# Shaping a minibinder against a STAS-like domain

The target is a STAS-like domain-containing protein from Bacteroides caecimuris, possibly just one domain of it. The starting design is a 93-residue minibinder with three helices, and it has no dependable position on the target. Every structure and outcome here is a computed prediction, and none comes from an experiment.

Target sequence: MKEIKVDNLVTLHQGVIPNEGKPIYDQIKEALNKKEEVSLDFAGIELMTTAFLNVAIGNLYKDYSSDFIKQYLKLQNVSVENARRIKKVTDTAKLFYKDTALFEKNIKSILDGDIK

Starting design: SSADEEELDTLSVLFFLLIPKIKKKRKREGRSRLSPEARRALRLVLRYAKRFIRRAMKKSESAKDEKSRESTRELIYGAANILDDLRELLFPQ

This is the structural model for those sequences.
Amino acid sequence: MKEIKVDNLVTLHQGVIPNEGKPIYDQIKEALNKKEEVSLDFAGIELMTTAFLNVAIGNLYKDYSSDFIKQYLKLQNVSVENARRIKKVTDTAKLFYKDTALFEKNIKSILDGDIK
Amino acid sequence: SSADEEELDTLSVLFFLLIPKIKKKRKREGRSRLSPEARRALRLVLRYAKRFIRRAMKKSESAKDEKSRESTRELIYGAANILDDLRELLFPQ
Repeated sequence: MKEIKVDNLVTLHQGVIPNEGKPIYDQIKEALNKKEEVSLDFAGIELMTTAFLNVAIGNLYKDYSSDFIKQYLKLQNVSVENARRIKKVTDTAKLFYKDTALFEKNIKSILDGDIK
Repeated sequence: SSADEEELDTLSVLFFLLIPKIKKKRKREGRSRLSPEARRALRLVLRYAKRFIRRAMKKSESAKDEKSRESTRELIYGAANILDDLRELLFPQ
């Protein structure tokens, strides 16, 4: 099983910068293409943003089914709050790649509904 | 669309500048109450992100070929994640 330590690939021990998610995404994609299990270890990471998580994980849903990702990608040392963020990211990615019209409707609603 | 990707990176950088201030405040208070200065800065970044998304959505709607449409939609998707992060900071549940 391949192990990816997120703290080794990000600055300031935080998953915040979207472009820092790219090396993580690339390593996961390499493992998935070989049908090898891969573990993503969040030890030492307190803060992560949905933008970062989308690049690292969400974008996988473009090329792989949810069942395939769940079978091979394992997450370790994830707080309850960050597990919630990851679920939100993966649910959004599924929507974006499977029902683009609904995704765009949701975005338009957010753009029109903002309050000062 | 190299220019559009650069603009998206700029949005990410602006957001990154604000995170240390917000993280320090959340750690101290246990709640995400923003200073007036941080709130104003986040609102400016939010308005910029919304303008970017609106412009990109119009480009997507008027695109004549599917590759151009898909490429623009991916930029919207990336910016929407930044927008979502900004909204979570400004309007916590």

Each variant is built on the best design so far, called the reference, and compared with it. Mutations are always in the binder, and they are carried forward only when a variant becomes the new reference.

## The binder's third helix

What do Glu74Asn and Asp85Glu do together? The pair is predicted to weaken binding. One removes a negative charge and the other lengthens an acidic side chain, but neither design docks convincingly, so contacts offer no explanation.

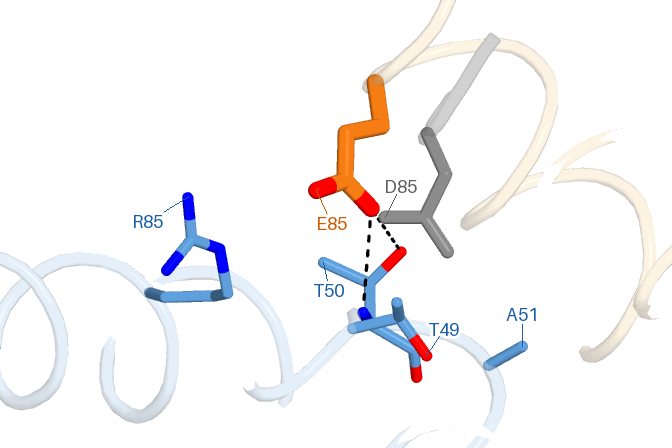
Asp85Glu with target Thr49, Thr50, Ala51 and Arg85, showing the old side chain in gray, the new one in orange and target residues in blue. In every panel, a dashed line is a polar contact in that particular model; the discussion ignores those that don't recur across predictions.

How does Asp85Phe fare alone? It is expected to hurt. An aromatic ring replaces a small acid, and the binder's placement stays too uncertain to say why that matters.

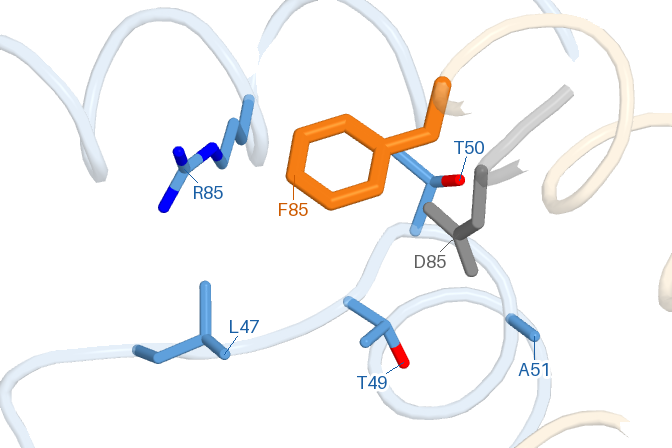
Asp85Phe with target Leu47, Thr49, Thr50, Ala51 and Arg85.

What about Arg87Tyr? Predicted binding is essentially unchanged. Trading this positive charge for a ring still leaves the binder without a settled position, and the starting design remains the reference.

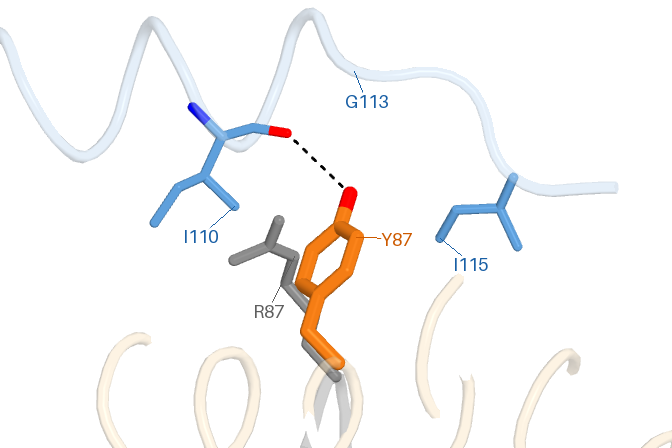
Arg87Tyr with target Ile110, Gly113 and Ile115, the old binder laid onto the new pose.

What follows from Arg73Leu with Asn81Phe? This variant is predicted to bind far more tightly and becomes the reference. The binder now has a well-defined position. Its Phe81 nestles among target Thr50, Ala51, Asn54, Val89 and Thr92, with a backbone hydrogen bond to Thr50, while its Leu73 rests against target Glu104.

Both mutations replace polar side chains with hydrophobic ones, two turns apart on the same helical face. Burying that face probably anchors the binder, though the credit cannot be divided between them.

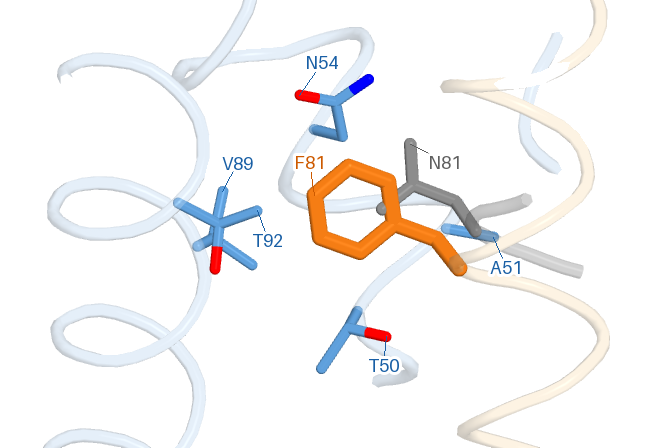
Asn81Phe with target Thr50, Ala51, Asn54, Val89 and Thr92.

## Around target Thr50, Asn54 and Phe96

What is the effect of Asp85Ala? It is predicted to weaken binding. In the reference, binder Asp85 lies against target Thr49 and Thr50, hydrogen bonding to the Thr50 side chain and the backbone of Thr50 and Ala51. Alanine keeps only the contact with Thr49.

A carboxylate suits the exposed backbone NH groups at the start of a helix, and losing that match is the likely cost. Binder Asp84 picks up a hydrogen bond to target Thr50, apparently without making up the difference.

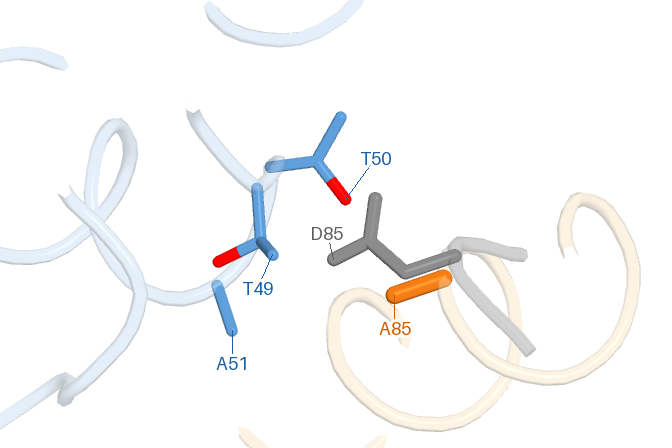
Asp85Ala with target Thr49, Thr50 and Ala51.

How do Tyr77Glu and Gly78His compare with the reference? Together they are expected to hurt. Binder Tyr77 hydrogen bonds to target Asn54 and lies against Asn54, Phe96 and Phe103. Glutamate loses Asn54 and puts a charge beside the phenylalanines, plausibly a poor exchange. Binder His78 reaches target Pro18, where glycine only grazed Asn54, but its own effect cannot be separated.

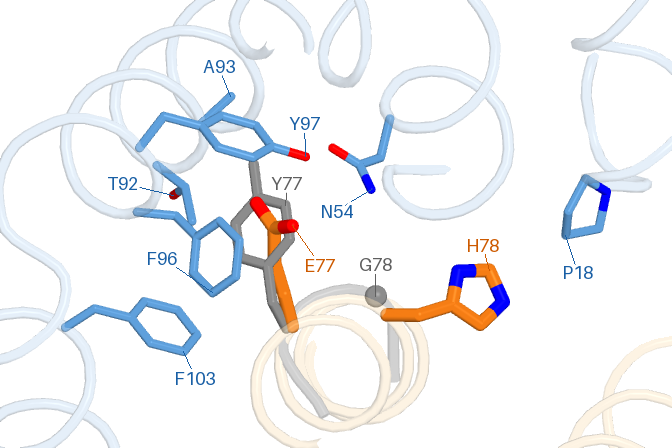
Tyr77Glu and Gly78His with target Pro18, Asn54, Phe96 and Phe103.

What happens with Arg69His, Glu74Ala and Ile82Val? The prediction hardly moves. Binder position 69 exchanges a salt bridge with target Glu104 for a hydrogen bond. Position 74 gives up its salt bridge with target Lys62 and most of its contact with Phe96, while position 82 skims target Ala51 as before. Neither salt bridge seems essential, unless the mutations offset each other.

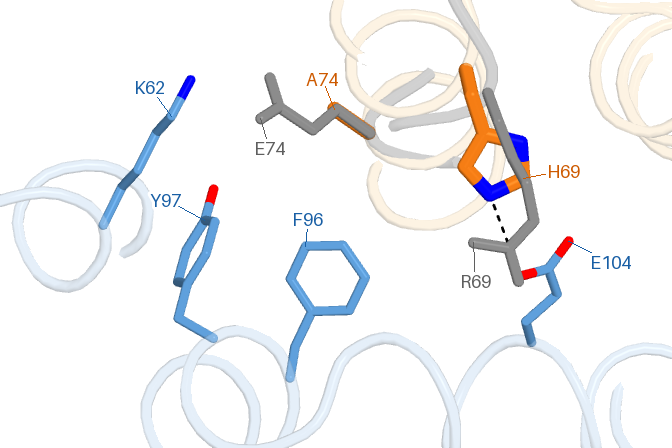
Glu74Ala and Arg69His with target Lys62, Phe96 and Glu104.

And Glu74Met with Asp85Glu? The variant is predicted to bind more weakly. Binder Met74 leaves target Lys62 and Phe96 for Asn59. Binder Glu85 still hydrogen bonds to target Thr50, but loses Thr49 and the Ala51 backbone. The longer acid may fit this spot less well than aspartate, although methionine could share the blame.

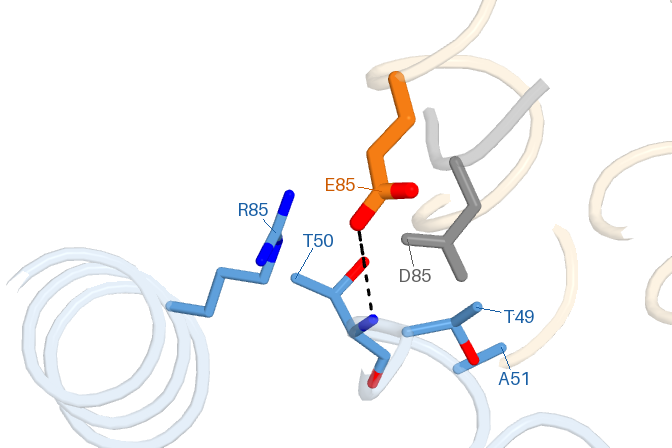
Asp85Glu with target Thr49, Thr50, Ala51 and Arg85.

## The first helix and target Pro18

Does Phe16Met make a difference? Predicted binding stays about level. Binder Phe16 touches target Leu12 and Ile17, whereas methionine settles against Val16, Ile17 and Pro18. This patch appears to accept either hydrophobic side chain.

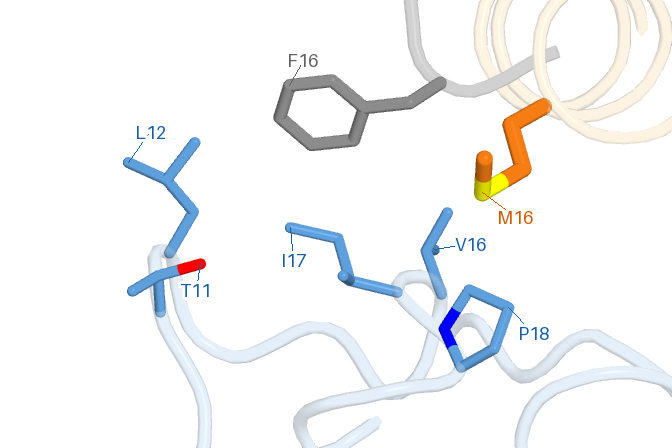
Phe16Met with target Leu12, Val16, Ile17 and Pro18.

## Across the third helix's binding face

What comes of Arg69Gln, Phe81Asn and Ile82Leu? They are predicted to weaken binding greatly, and the binder's placement becomes unreliable. Asparagine at 81 removes the ring that sat between target Thr50 and Val89. That is the likeliest cause, since other changes at binder positions 69 and 82 were tolerated, but it is not tested alone.

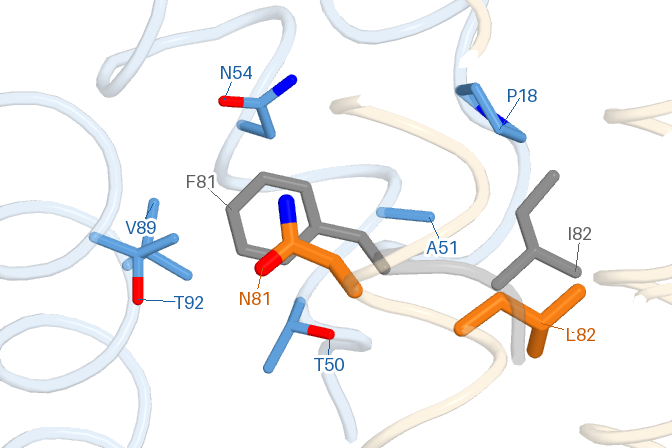
Phe81Asn and Ile82Leu with target Thr50, Ala51, Asn54, Val89 and Thr92.

Where do Glu74Met, Leu83Trp and Arg87Gln lead? The set is expected to hurt badly, and no clear docking survives. In the reference, binder Leu83 leans on target Ile110, Arg87 hydrogen bonds to the backbone of target Ile110 and Leu111, and Glu74 pairs with target Lys62. Tryptophan may be too bulky and glutamine too short, but no single cause can be assigned.

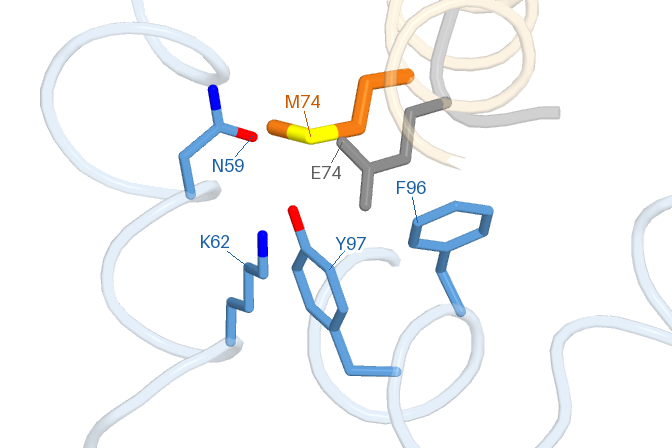
Glu74Met with target Asn59, Lys62, Phe96 and Tyr97.

## Around target Ile107 and Lys88

What does Met57Val do in the second helix? It has no appreciable effect on predicted binding. Binder Met57 reaches target Ile107, while the shorter valine makes no lasting contact, suggesting that this contact contributes little.

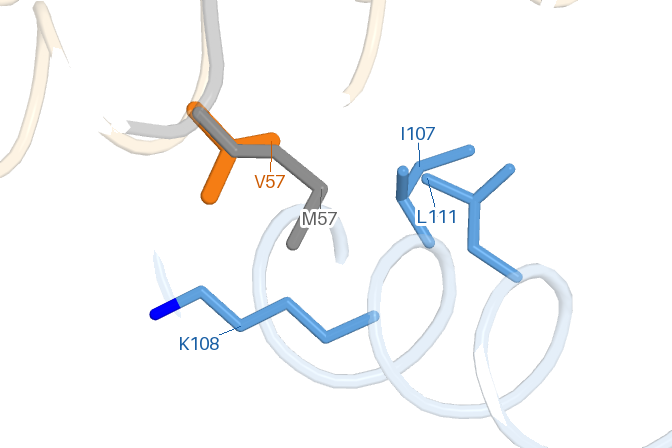
Met57Val with target Ile107, Lys108 and Leu111.

How does Asp84Phe turn out? It is predicted to strengthen binding greatly and becomes the reference. Binder Asp84 formed a salt bridge with target Lys88, whereas phenylalanine lies against both Lys88 and Ile107. Lysine's long carbon chain is a good partner for a ring, and covering this nonpolar surface probably outweighs an exposed charge pair.

The binder also repositions. Its Met57, Leu73 and Tyr77 gain contacts with target Glu104, Thr100 and Thr92, respectively, while its Ser12 leaves target Pro18 and its Arg87 loses the hydrogen bond to target Ile110. The mutation is isolated, but some of its benefit may come through this movement.

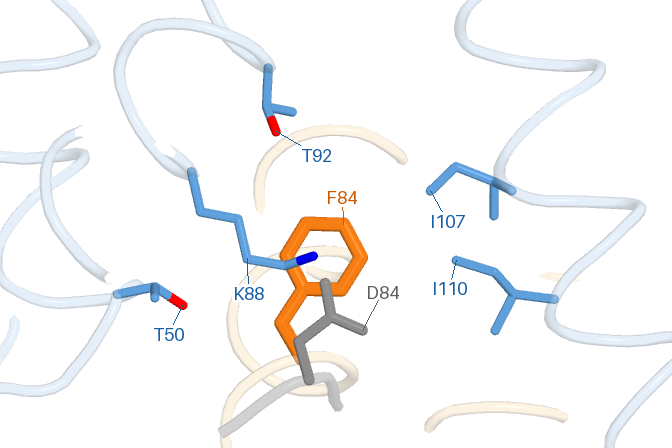
Asp84Phe with target Thr50, Lys88, Thr92, Ile107 and Ile110.

## Around target Lys62, Phe96 and Thr92

What do Glu29Gln, Glu74Ser and Gly78Lys bring? The variant is predicted to bind more tightly and becomes the reference. The contacts do not explain this. Binder positions 29, in a loop, and 78 have no persistent target partner before or after, and Ser74 merely brushes target Phe96 after losing the salt bridge with Lys62. Lysine favors a helix more than glycine does, and the net charge becomes more positive, but either explanation is conjecture.

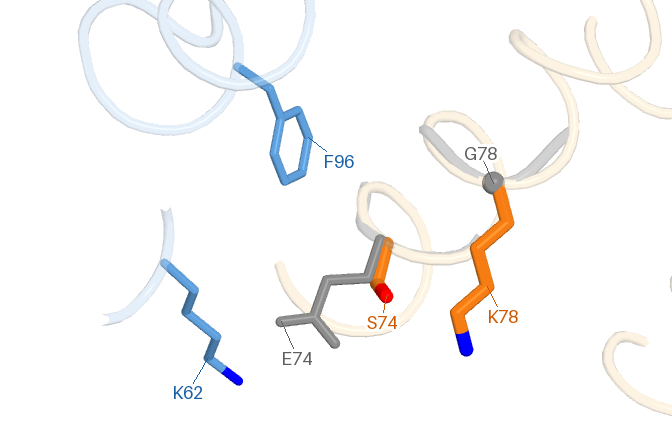
Glu74Ser and Gly78Lys with target Lys62 and Phe96.

What is the result of Tyr77Trp, Phe81Tyr and Phe84Ile? Much weaker binding is predicted, with no trustworthy placement. The original binder rings cover a continuous surface that includes target Asn54, Val89, Thr92, Phe103 and Ile107. A larger ring, an added hydroxyl and a branched side chain could each disturb that fit, so shape seems to matter as well as hydrophobicity.

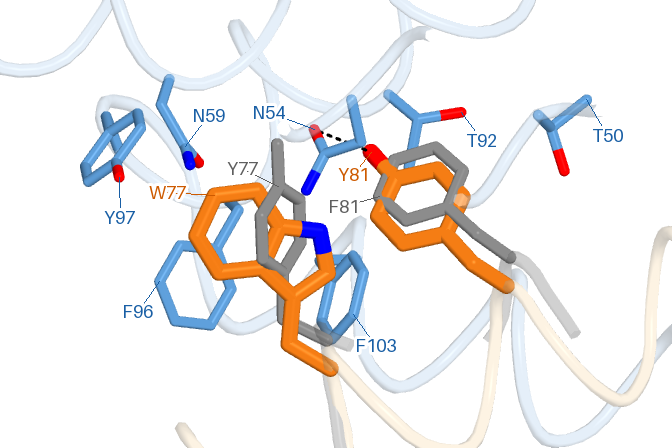
Tyr77Trp and Phe81Tyr with target Thr50, Asn54, Thr92, Phe96 and Phe103.

## Target Arg85 and the rim of the site

Does Glu88Asp change anything? The binder is expected to hold about as well as before. Its Glu88 forms a salt bridge with target Arg85 but sits near the like-charged target Glu81. Aspartate keeps the bridge, losing both the unfavorable neighbor and some packing against Arg85, changes that may cancel.

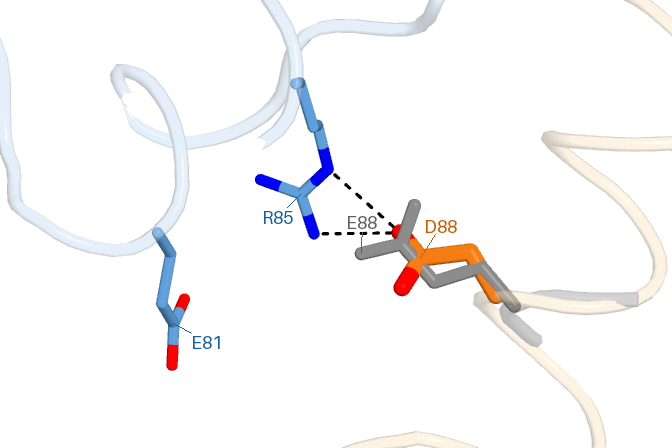
Glu88Asp with target Glu81 and Arg85.

How do Phe16Trp, Leu73Tyr and Asp85His fare? Together they are predicted to weaken binding sharply, leaving the docking uncertain. All enlarge side chains already touching the target: binder Phe16 at target Val16 and Pro18, Leu73 at target Phe96, Thr100 and Glu104, and Asp85 at target Thr49 to Ala51. Losing aspartate fits the earlier results, though crowding at the other positions may contribute.

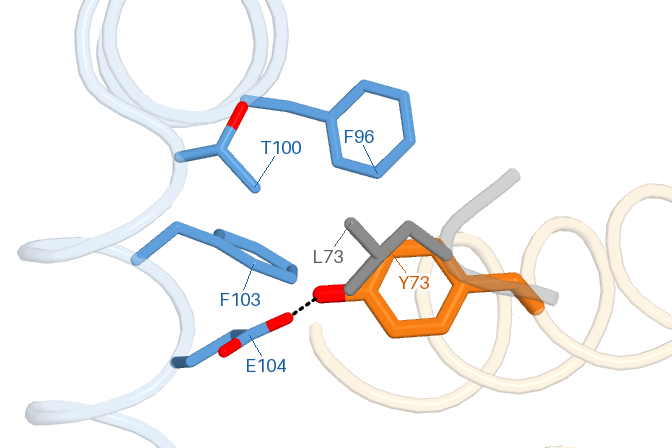
Leu73Tyr with target Phe96, Thr100, Phe103 and Glu104.

What if Arg26Ile accompanies Glu88Asp? Predicted binding is much the same. Binder position 26, in a loop, goes from no stable contact to a glancing one with target Glu46, probably too little to matter. Binder Asp88 again keeps the salt bridge with target Arg85.

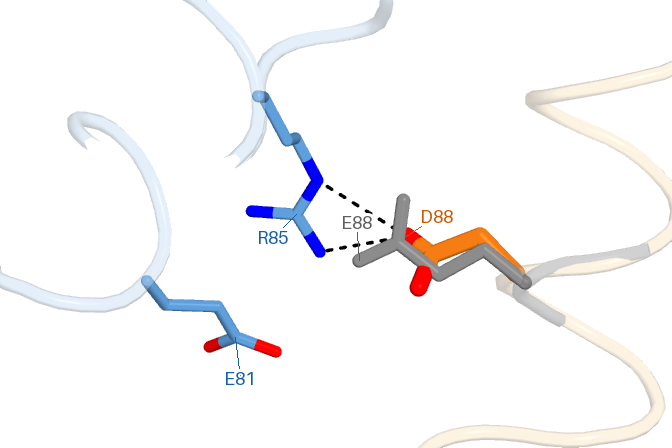
Glu88Asp with target Glu81 and Arg85.

What does Ile76Val do? It is expected neither to help nor to hurt. Both binder side chains touch target Phe103, so the extra carbon of isoleucine appears dispensable.

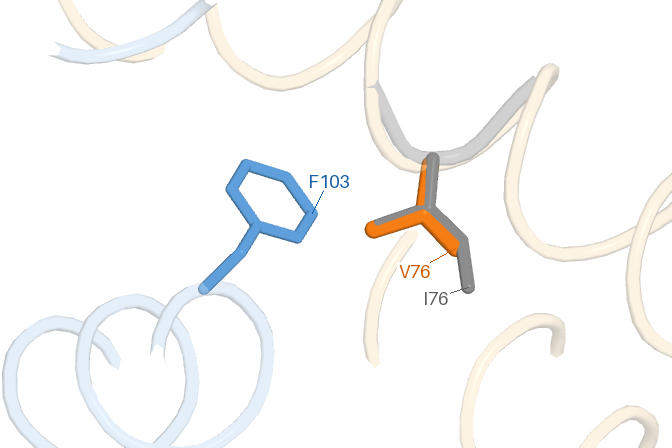
Ile76Val with target Phe103.

## The complete interface

The best design carries Glu29Gln, Arg73Leu, Glu74Ser, Gly78Lys, Asn81Phe and Asp84Phe. It is predicted to bind far more tightly than the starting design, through a confidently modelled interface.

Final design: SSADEEELDTLSVLFFLLIPKIKKKRKRQGRSRLSPEARRALRLVLRYAKRFIRRAMKKSESAKDEKSRESTLSLIYKAAFILFDLRELLFPQ

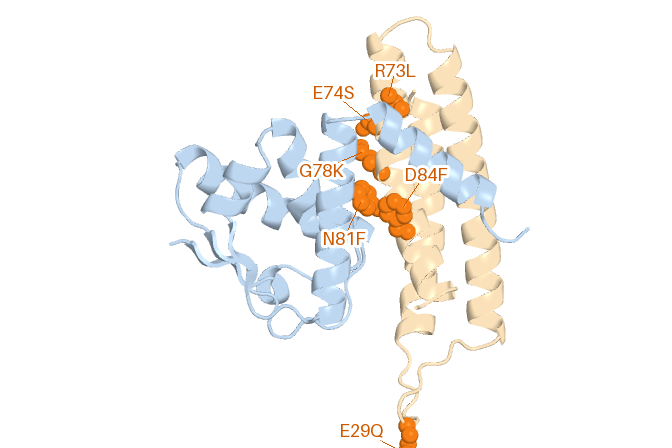
The final complex, with the target in pale blue, the binder in pale orange and side chains that differ from the start as orange spheres.

The predictions favor a hydrophobic stripe along the binder's third helix. Phe81 sits among target Thr50, Ala51, Asn54, Val89 and Thr92, and Phe84 covers target Lys88, Thr92 and Ile107. Tyr77 combines a ring against target Phe96 and Phe103 with a hydrogen bond to Asn54, while Leu73 meets target Phe96, Thr100 and Glu104. Beside the stripe, binder position 85 favors aspartate, whose short acidic side chain matches target Thr50 and the adjoining backbone. The evidence is most direct for positions 84 and 85, which were mutated alone.

The edges are more forgiving. The predictions accept phenylalanine or methionine at binder position 16, isoleucine or valine at 76, and either acid at 88, opposite target Arg85. The salt bridge from binder position 74 appears unnecessary.

The predictions argue against replacing binder Asp85, putting polar or charged side chains in place of the stripe's rings, or enlarging several fitted side chains at once. They also caution against keeping a salt bridge for its own sake where a ring could cover nonpolar target surface.